# Fitting a helical minibinder to the sheet of a Sphingomonas VOC domain protein

An exposed β-sheet poses a mixed chemical problem. Hydrophobic side chains stand next to charged and polar ones, so a binder that covers the former risks stripping water from the latter without offering a partner in return. The target here, a VOC domain-containing protein from an unclassified Sphingomonas, presents such a surface, bordered by loops.

Target sequence, possibly one domain of the protein: MTVSRILFTKFIVADLPAAITFYEQAFGFVVRNRITLPGMEEVLIGLADDTFTLVLYHHTDGRALTRGDHHGPLGLSTRDIDAAWDRAIAAGGTAVRPPEDLPGMRIAFLDDPEGHAIELIQYKRDKAREGATQ

Starting minibinder, 67 residues: ANLEPFKGFSLPRLERVADIMIAFMVETAAEGTLTKKNAYEFAAGLDPEDRRIFLGILEQVKDAFRD

Modelled complex:
Amino acid sequence: MTVSRILFTKFIVADLPAAITFYEQAFGFVVRNRITLPGMEEVLIGLADDTFTLVLYHHTDGRALTRGDHHGPLGLSTRDIDAAWDRAIAAGGTAVRPPEDLPGMRIAFLDDPEGHAIELIQYKRDKAREGATQ
Amino acid sequence: ANLEPFKGFSLPRLERVADIMIAFMVETAAEGTLTKKNAYEFAAGLDPEDRRIFLGILEQVKDAFRD
Repeated sequence: MTVSRILFTKFIVADLPAAITFYEQAFGFVVRNRITLPGMEEVLIGLADDTFTLVLYHHTDGRALTRGDHHGPLGLSTRDIDAAWDRAIAAGGTAVRPPEDLPGMRIAFLDDPEGHAIELIQYKRDKAREGATQ
Repeated sequence: ANLEPFKGFSLPRLERVADIMIAFMVETAAEGTLTKKNAYEFAAGLDPEDRRIFLGILEQVKDAFRD
């Protein structure tokens, strides 16, 4: 049996309300559920038409968070990267590399307010291109 | 939130059962089978301590479930 689906990944966050607000405002994530347990709370967020879940996890014991250098970005697809970029920066994201053109795509890099890396990708696909390749 | 069902359990154990619930919710939502009936049936297969934690979490998230 092989792996059939990516279910979720977790971002550990220090400020859970602020993190929720950022992903809602920047990218249109919606809150699906909240789980509160002794020592932690976590909020399940995702896009309305996608089953993949981003879990925003918060330790409630007051510990300081440290970040290693092994983290790569969360990749998000968009049909309008310039609008998504503007919304993310307005919501409190930090610009790393603004949208730029590449062959077949347009790409951008930013950090969320706590430094989680995000990569935005707009594929240059359309029905004219699909028809040309037939 | 009611945390009584979770007293006495280690954080690693609580986290594992929360992940079981998250996986259950995501998988059954994708299949159109996110129901309270299926959640209770799934819980019946867990060992007693994990079942207690799972049902405690279910009370927090039950509005996402159909009957």

All structures and binding outcomes described here come from computation, not measurement.

In the starting model, the binder's helix 1 crosses the sheet, setting I22 against target F8, I35 and L44, with D19 and E27 forming salt bridges to target K10 and R5. Helix 3 lies along the target strand that includes N33 and I35, and the N-terminal loop covers target T36, L37 and P38.

Each mutant is built on the running best, initially the starting design, and compared with it. Residues belong to the binder unless marked as the target's.

## L3->V/F6->G/E27->T

This mutant comes out far behind in the prediction. In the running best, L3 and F6 cover target L37 and P38, while E27 pairs with target R5. The swaps remove hydrophobic surface and a charge together, which may explain why no reliable bound arrangement emerges.

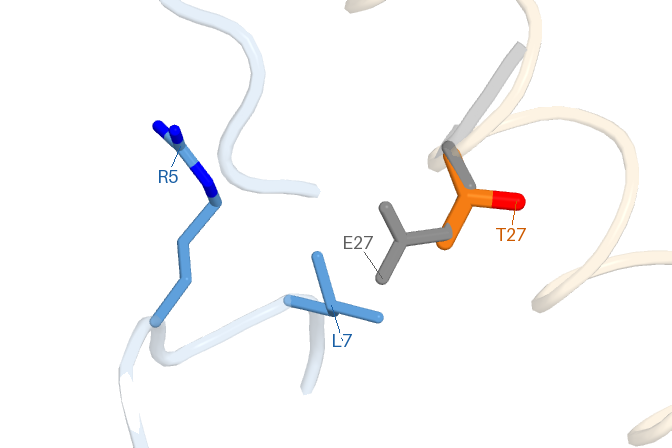
E27->T near target R5 and L7, with the old side chain gray, the new one orange and target residues blue. These views use one predicted model apiece and draw its polar contacts as dashes; the text goes by what most predictions agree on, which may be fewer bonds.

## D19->F/I22->V/A23->M

The modelled interaction gets much weaker, and the binder cannot be placed with confidence. Phenylalanine cannot reproduce the salt bridge from D19 to target K10, and valine offers less surface than I22 to target F8, I35 and L44. Methionine also adds bulk where A23 only brushes the target. Any of these could contribute.

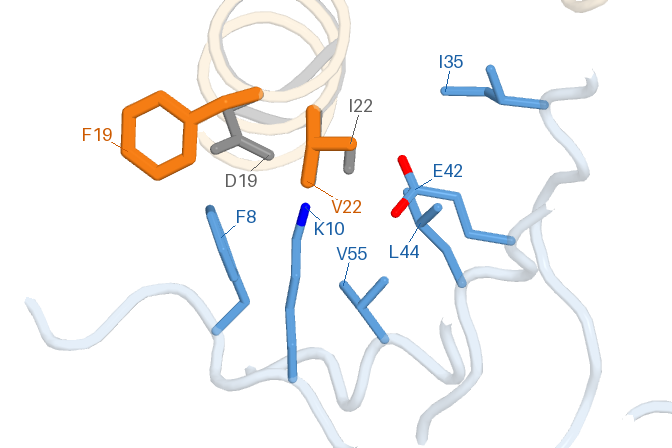
I22->V and D19->F with target F8, K10, I35, E42 and L44.

## A23->L/M25->T/V61->Y

These swaps are predicted to be very damaging. L23 reaches target F8, but D19 loses its hold on that ring and V26 leaves target T51. At target N33, Y61 keeps the valine's contact while T25 largely gives up the methionine's. Added bulk may be displacing helix 1.

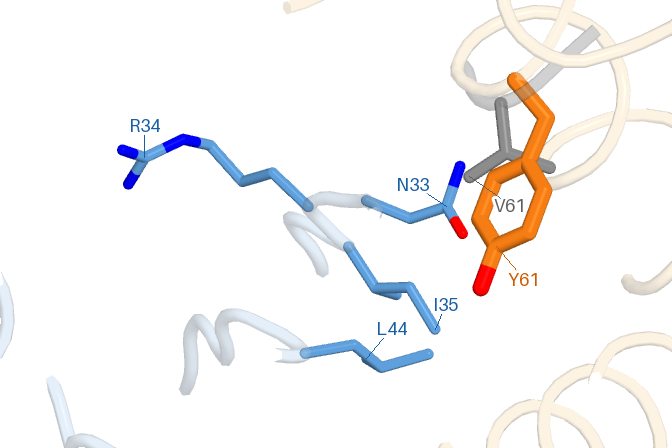
V61->Y with target N33, R34, I35 and L44.

## V26->I/A64->S/D67->Q

The combination comes out ahead in the prediction and becomes the running best. V26 rests on target L7 and T51; the longer isoleucine keeps L7 and reaches target F8 and T53, although neither it nor A30 now packs on target T51. In helix 3, A64 only grazes target N33, whereas the serine hydroxyl hydrogen-bonds to it. Position 67, in the tail, has no lasting contact before or after. Fuller packing and the new hydrogen bond are plausible causes, but their shares cannot be separated. All three swaps are carried forward.

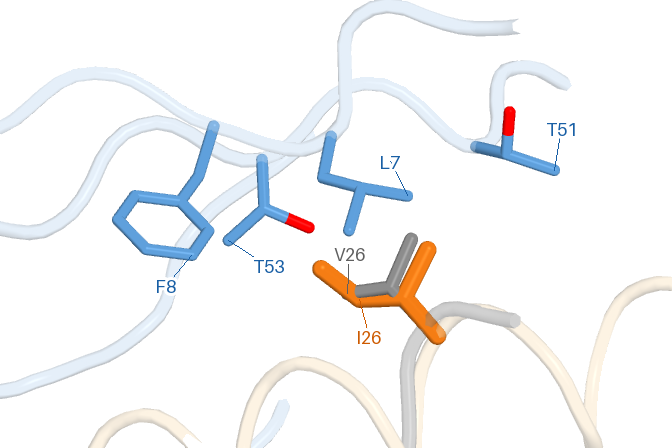
V26->I with target L7, F8, T51 and T53.

## I22->H/A30->T/V61->M

Here the prediction falls far behind the running best. H22 keeps the isoleucine's neighbors and hydrogen-bonds to target E42, T30 settles on target T51, and M61 extends to target I35. However, I26 loses target F8 and E27 loses target L7. A polar ring may be costly in the hydrophobic patch around position 22, even with a partner.

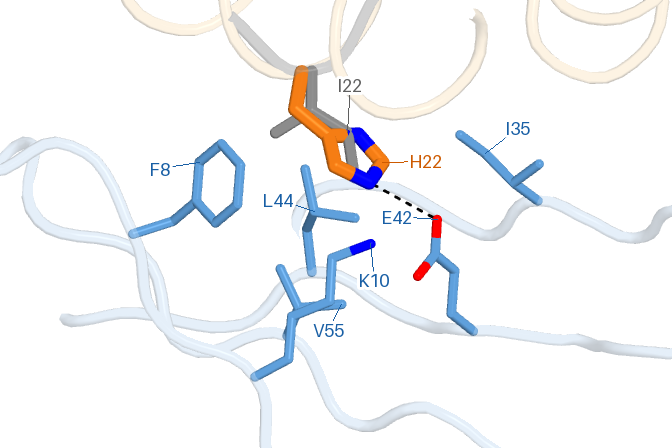
I22->H with target F8, K10, I35, E42 and L44.

## F6->Y/A18->L/I22->K

A large weakening of the modelled interaction follows. Y6 preserves the loop contacts, and L18 packs around target I35, L37 and M40, where alanine contributes little. K22 forms a salt bridge with target E42 but gives up target I35 and sits near the like charge of target K10, which loses its bridge to D19. The new ion pair thus appears at the expense of an existing one.

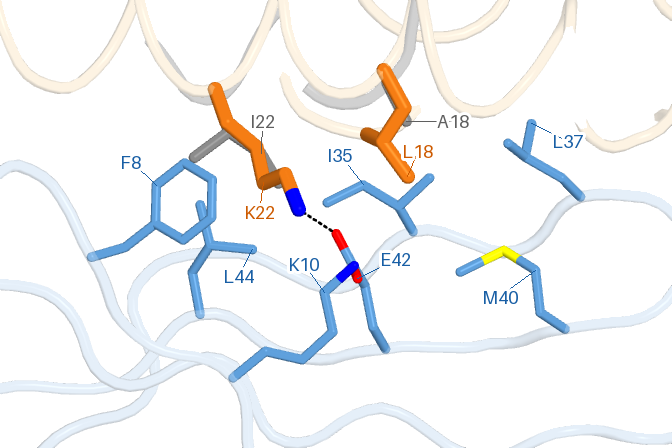
I22->K and A18->L with target F8, K10, I35, L37, M40, E42 and L44.

## E15->Q/A18->L/V61->F

The prediction puts this mutant far behind. Q15 keeps the glutamate's hydrogen bond to target Y57. L18 and F61 both press on target I35, while I22 loses that residue and I57 loses target L37. The larger side chains seem to compete with established packing.

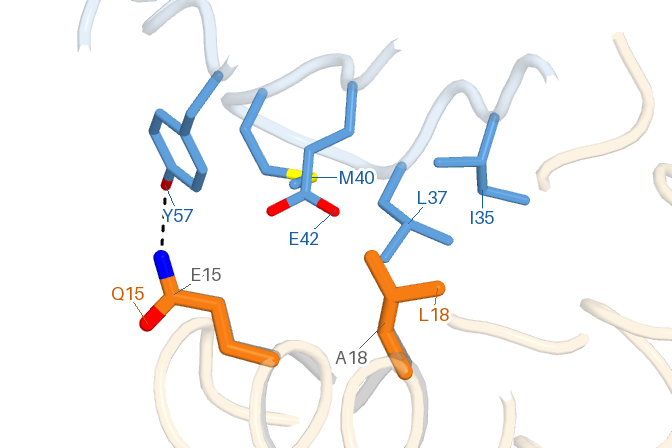
A18->L and E15->Q with target I35, L37, M40, E42 and Y57.

## A23->L/E27->Y/V61->L

Predicted binding weakens sharply. Y27 makes no lasting contact, forfeiting the salt bridge to target R5 and the packing on target L7. L61 adds target I35 to its contacts. L23 again reaches target F8, this time as I26 loses it, suggesting that leucine here intrudes on its neighbors.

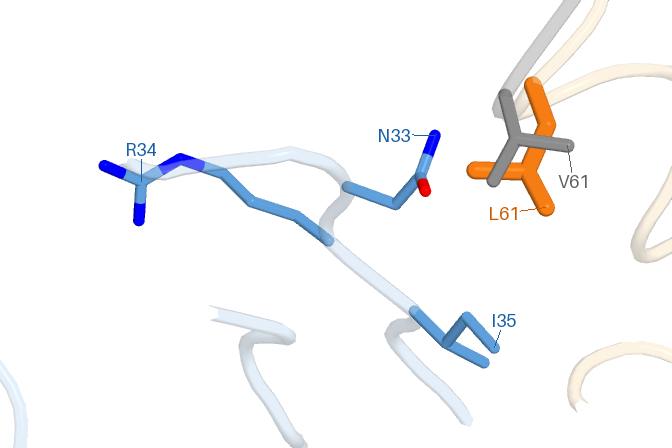
V61->L with target N33, R34 and I35.

## I20->L/N38->E/L58->M

These swaps are predicted to be tolerated, with essentially no change. The positions lie in helices 1, 2 and 3, respectively, and none holds a lasting contact with the target in either form. The running best stays as it is.

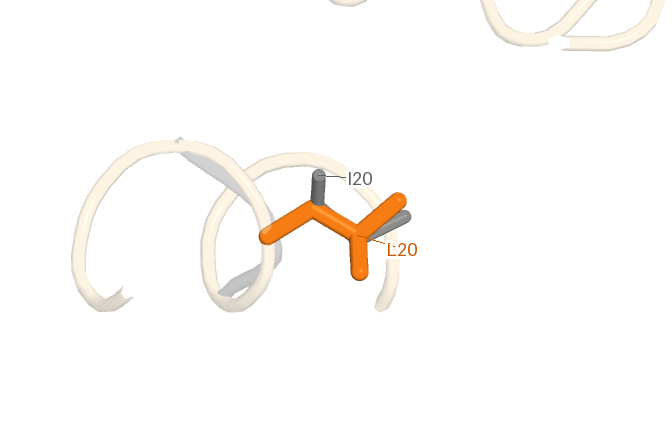
I20->L, with no target residue close enough to be drawn.

## L3->D/E15->P/D19->P

The modelled interaction becomes far weaker, leaving no trustworthy placement of the binder. Proline lacks the backbone NH that supports a helix, and these prolines also remove the side chains that bond to target Y57 and K10. Aspartate meanwhile puts a charge where L3 covers target L37 and P38.

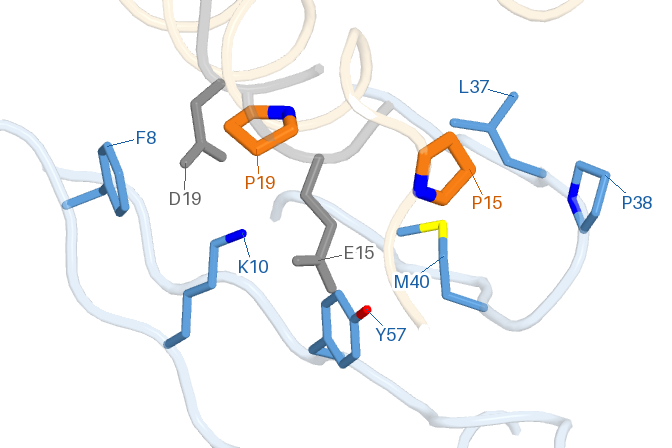
D19->P and E15->P with target F8, K10, L37, P38, M40 and Y57.

## F6->H/A23->M/V61->S

This mutant comes out behind in the prediction. H6 still lies on target L37 and P38, M23 gains packing on target L7, and S61 replaces the valine's packing on target N33 with a hydrogen bond. The contacts offer no clear explanation, though positions 6 and 61 both become less hydrophobic.

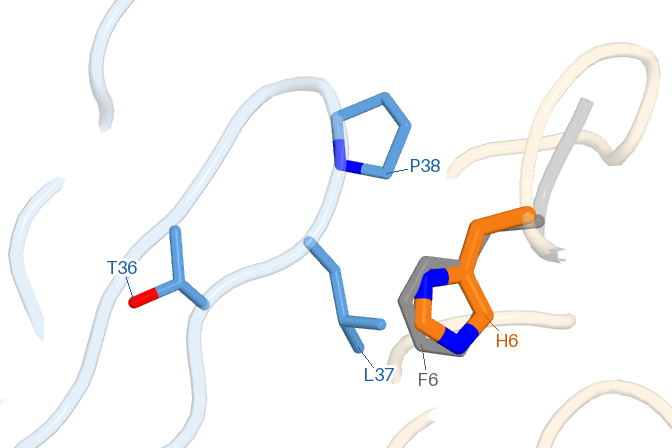
F6->H with target T36, L37 and P38.

## L11->D/E15->P/I57->M

Severe damage is predicted. D11 loses the leucine's light touch on the target loop around M40, and P15 loses the hydrogen bond and packing with target Y57. M57 retains the isoleucine's contacts with target I35 and L37. The likelier trouble is therefore early in helix 1, where proline may also distort the backbone.

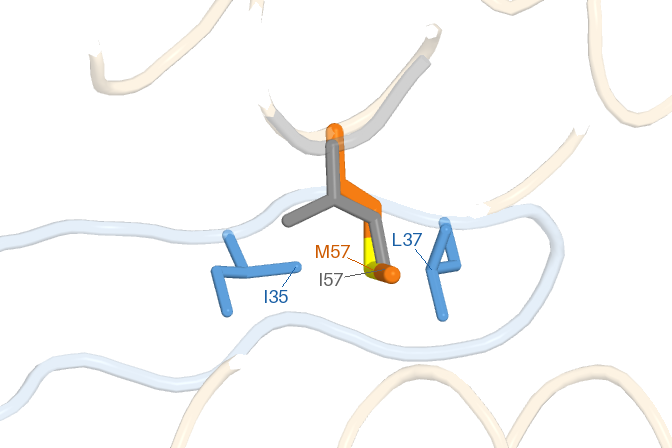
I57->M with target I35 and L37.

## I26->M/E27->D/S64->Y

The modelled interaction gets weaker. M26 keeps target L7 and T53 but misses target F8. The shorter D27 preserves the salt bridge to target R5 without packing on target L7. Y64 trades the hydrogen bond to target N33 for packing there and a bond to the backbone of target R32. Keeping hydrophobicity and charge seems insufficient when the shapes change.

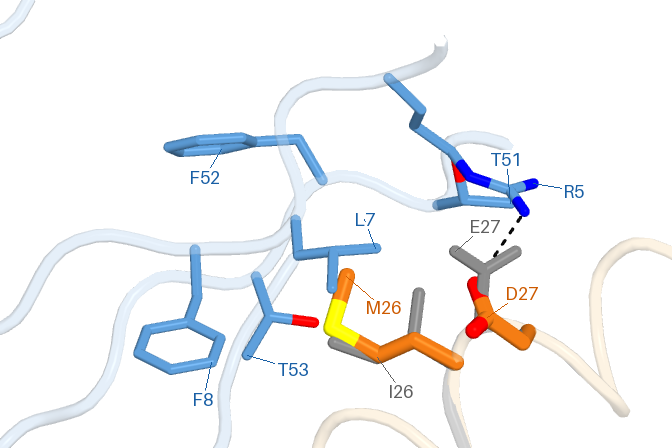
I26->M and E27->D with target R5, L7, F8, T51 and T53.

## A1->V/L11->I/I57->Y

The prediction places this mutant behind the running best. V1 still meets target T36, I11 remains peripheral, and the tyrosine at binder position 57 keeps target I35 and L37. E15 shifts its packing from target Y57 to target M40, while M21 and M25 gain target I35. These modest rearrangements leave the decline unexplained.

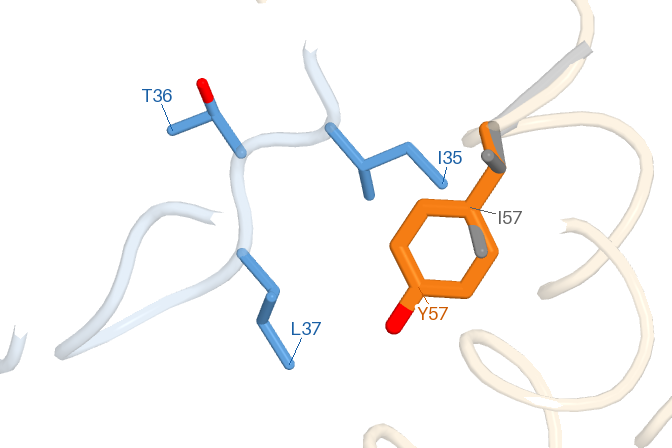
I57->Y with target I35, T36 and L37.

## A1->S/D19->H/I26->T

Together these are predicted to be highly damaging. S1 stays on target T36. H19 hydrogen-bonds to target K10 in place of the salt bridge and no longer packs on target F8. The smaller T26 keeps only target L7, and I22 loses target I35. Both charge pairing and hydrophobic coverage diminish along helix 1, which probably accounts for the drop.

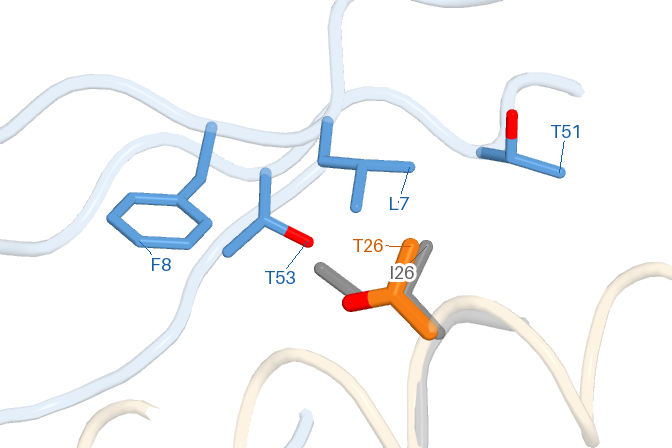
I26->T with target L7, F8, T51 and T53.

## I20->R/T28->S/A44->E

This set is predicted to be advantageous and is carried forward in the new running best. Positions 20 and 28 in helix 1 and 44 in helix 2 make no lasting target contact before or after. Elsewhere, I26 gains packing on target T51. The more polar residues may favor the binder's fold or subtly adjust helix 1, but the contacts do not establish a cause.

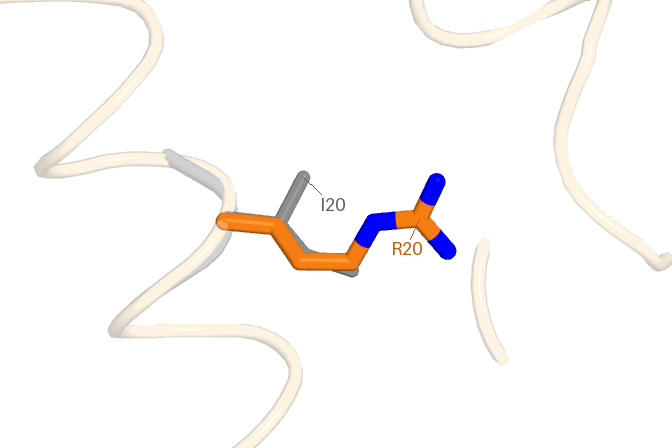
I20->R, with no target residue near enough to appear.

## F6->W/L14->F/E15->Q

The mutant falls behind in the prediction. W6 keeps target L37 and P38, and F14 adds target L37 to the leucine's contact with target P38. Yet A1 and L3 come away from target T36, and L3 also leaves target L37, suggesting that the larger rings crowd the loop. Q15 retains the hydrogen bond to target Y57 but not the packing.

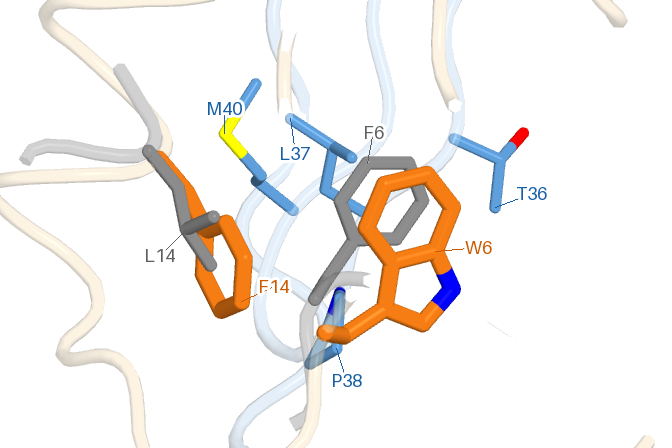
F6->W and L14->F with target T36, L37, P38 and M40.

## L11->M/D19->H/I26->L

The modelled interaction weakens greatly. M11 packs more fully on target G39 and M40, and L26 keeps the isoleucine's contacts except for target T51. H19 only skims target K10 and leaves target F8. Both mutants containing this histidine fare very poorly, which points to the lost salt bridge, although neither tests it alone.

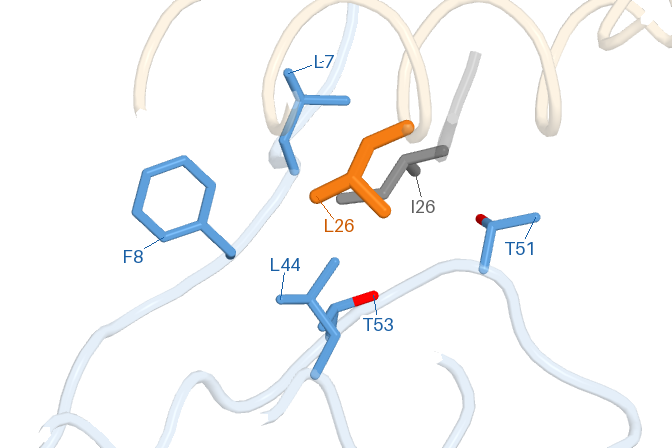
I26->L with target L7, F8, L44, T51 and T53.

## A1->I/I26->Q/A30->G

This mutant comes out behind in the prediction. I1 keeps target T36, while G30 loses the alanine's marginal contacts and may loosen the helix. Q26 hydrogen-bonds to target T53 and the backbone of target L7 and T51, but gives up packing on target F8 and T53. Those bonds may not repay the cost of taking a polar amide out of water.

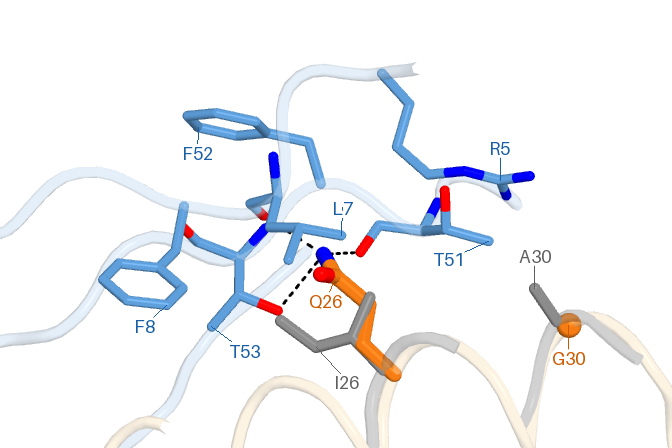
I26->Q and A30->G with target R5, L7, F8, T51 and T53.

## The resulting design

The best design overall carries I20->R/V26->I/T28->S/A44->E/A64->S/D67->Q. It comes out far ahead of the start in the prediction, and its interface is modelled with confidence.

Final sequence: ANLEPFKGFSLPRLERVADRMIAFMIESAAEGTLTKKNAYEFAEGLDPEDRRIFLGILEQVKDSFRQ

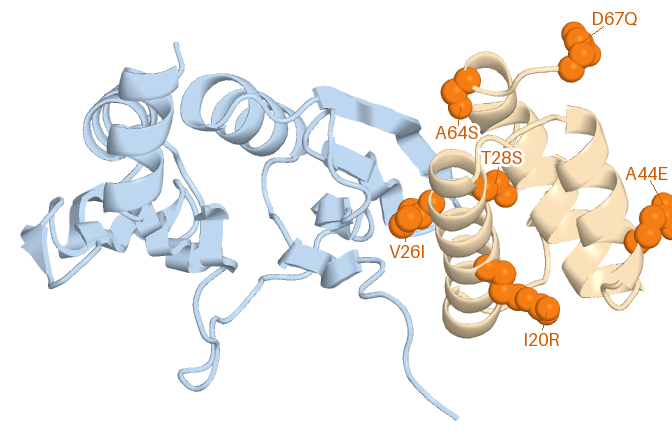
The whole final complex, with the target pale blue, the binder pale orange and side chains that differ from the start as orange spheres.

## What this target wants from a binder

Because every mutant combines swaps, preferences at single positions are inferences. The predictions favor a hydrophobic center on helix 1, with I22 against target F8, I35 and L44, and I26 against target L7, F8, T51 and T53. Around it they favor acidic partners: D19 for target K10, E27 for target R5, and E15 hydrogen-bonded to target Y57.

At the edges, the favored design covers the target's L37 and P38 region with hydrophobic L3, F6, L14 and I57. M25 and a compact V61 rest on target N33, while the small polar S64 bonds to it and Q60 bonds to the backbone of target T36. Away from the interface, R20, S28 and E44 are favored as a group.

The predictions argue against prolines in helix 1, losing either salt bridge, and polar replacements at 22 or 26. Extra bulk at 18, 23 or 61, or larger rings at 6 and 14, also appears only in mutants that fall behind. A new contact is expected to help most when it leaves the existing packing and charge pairs in place.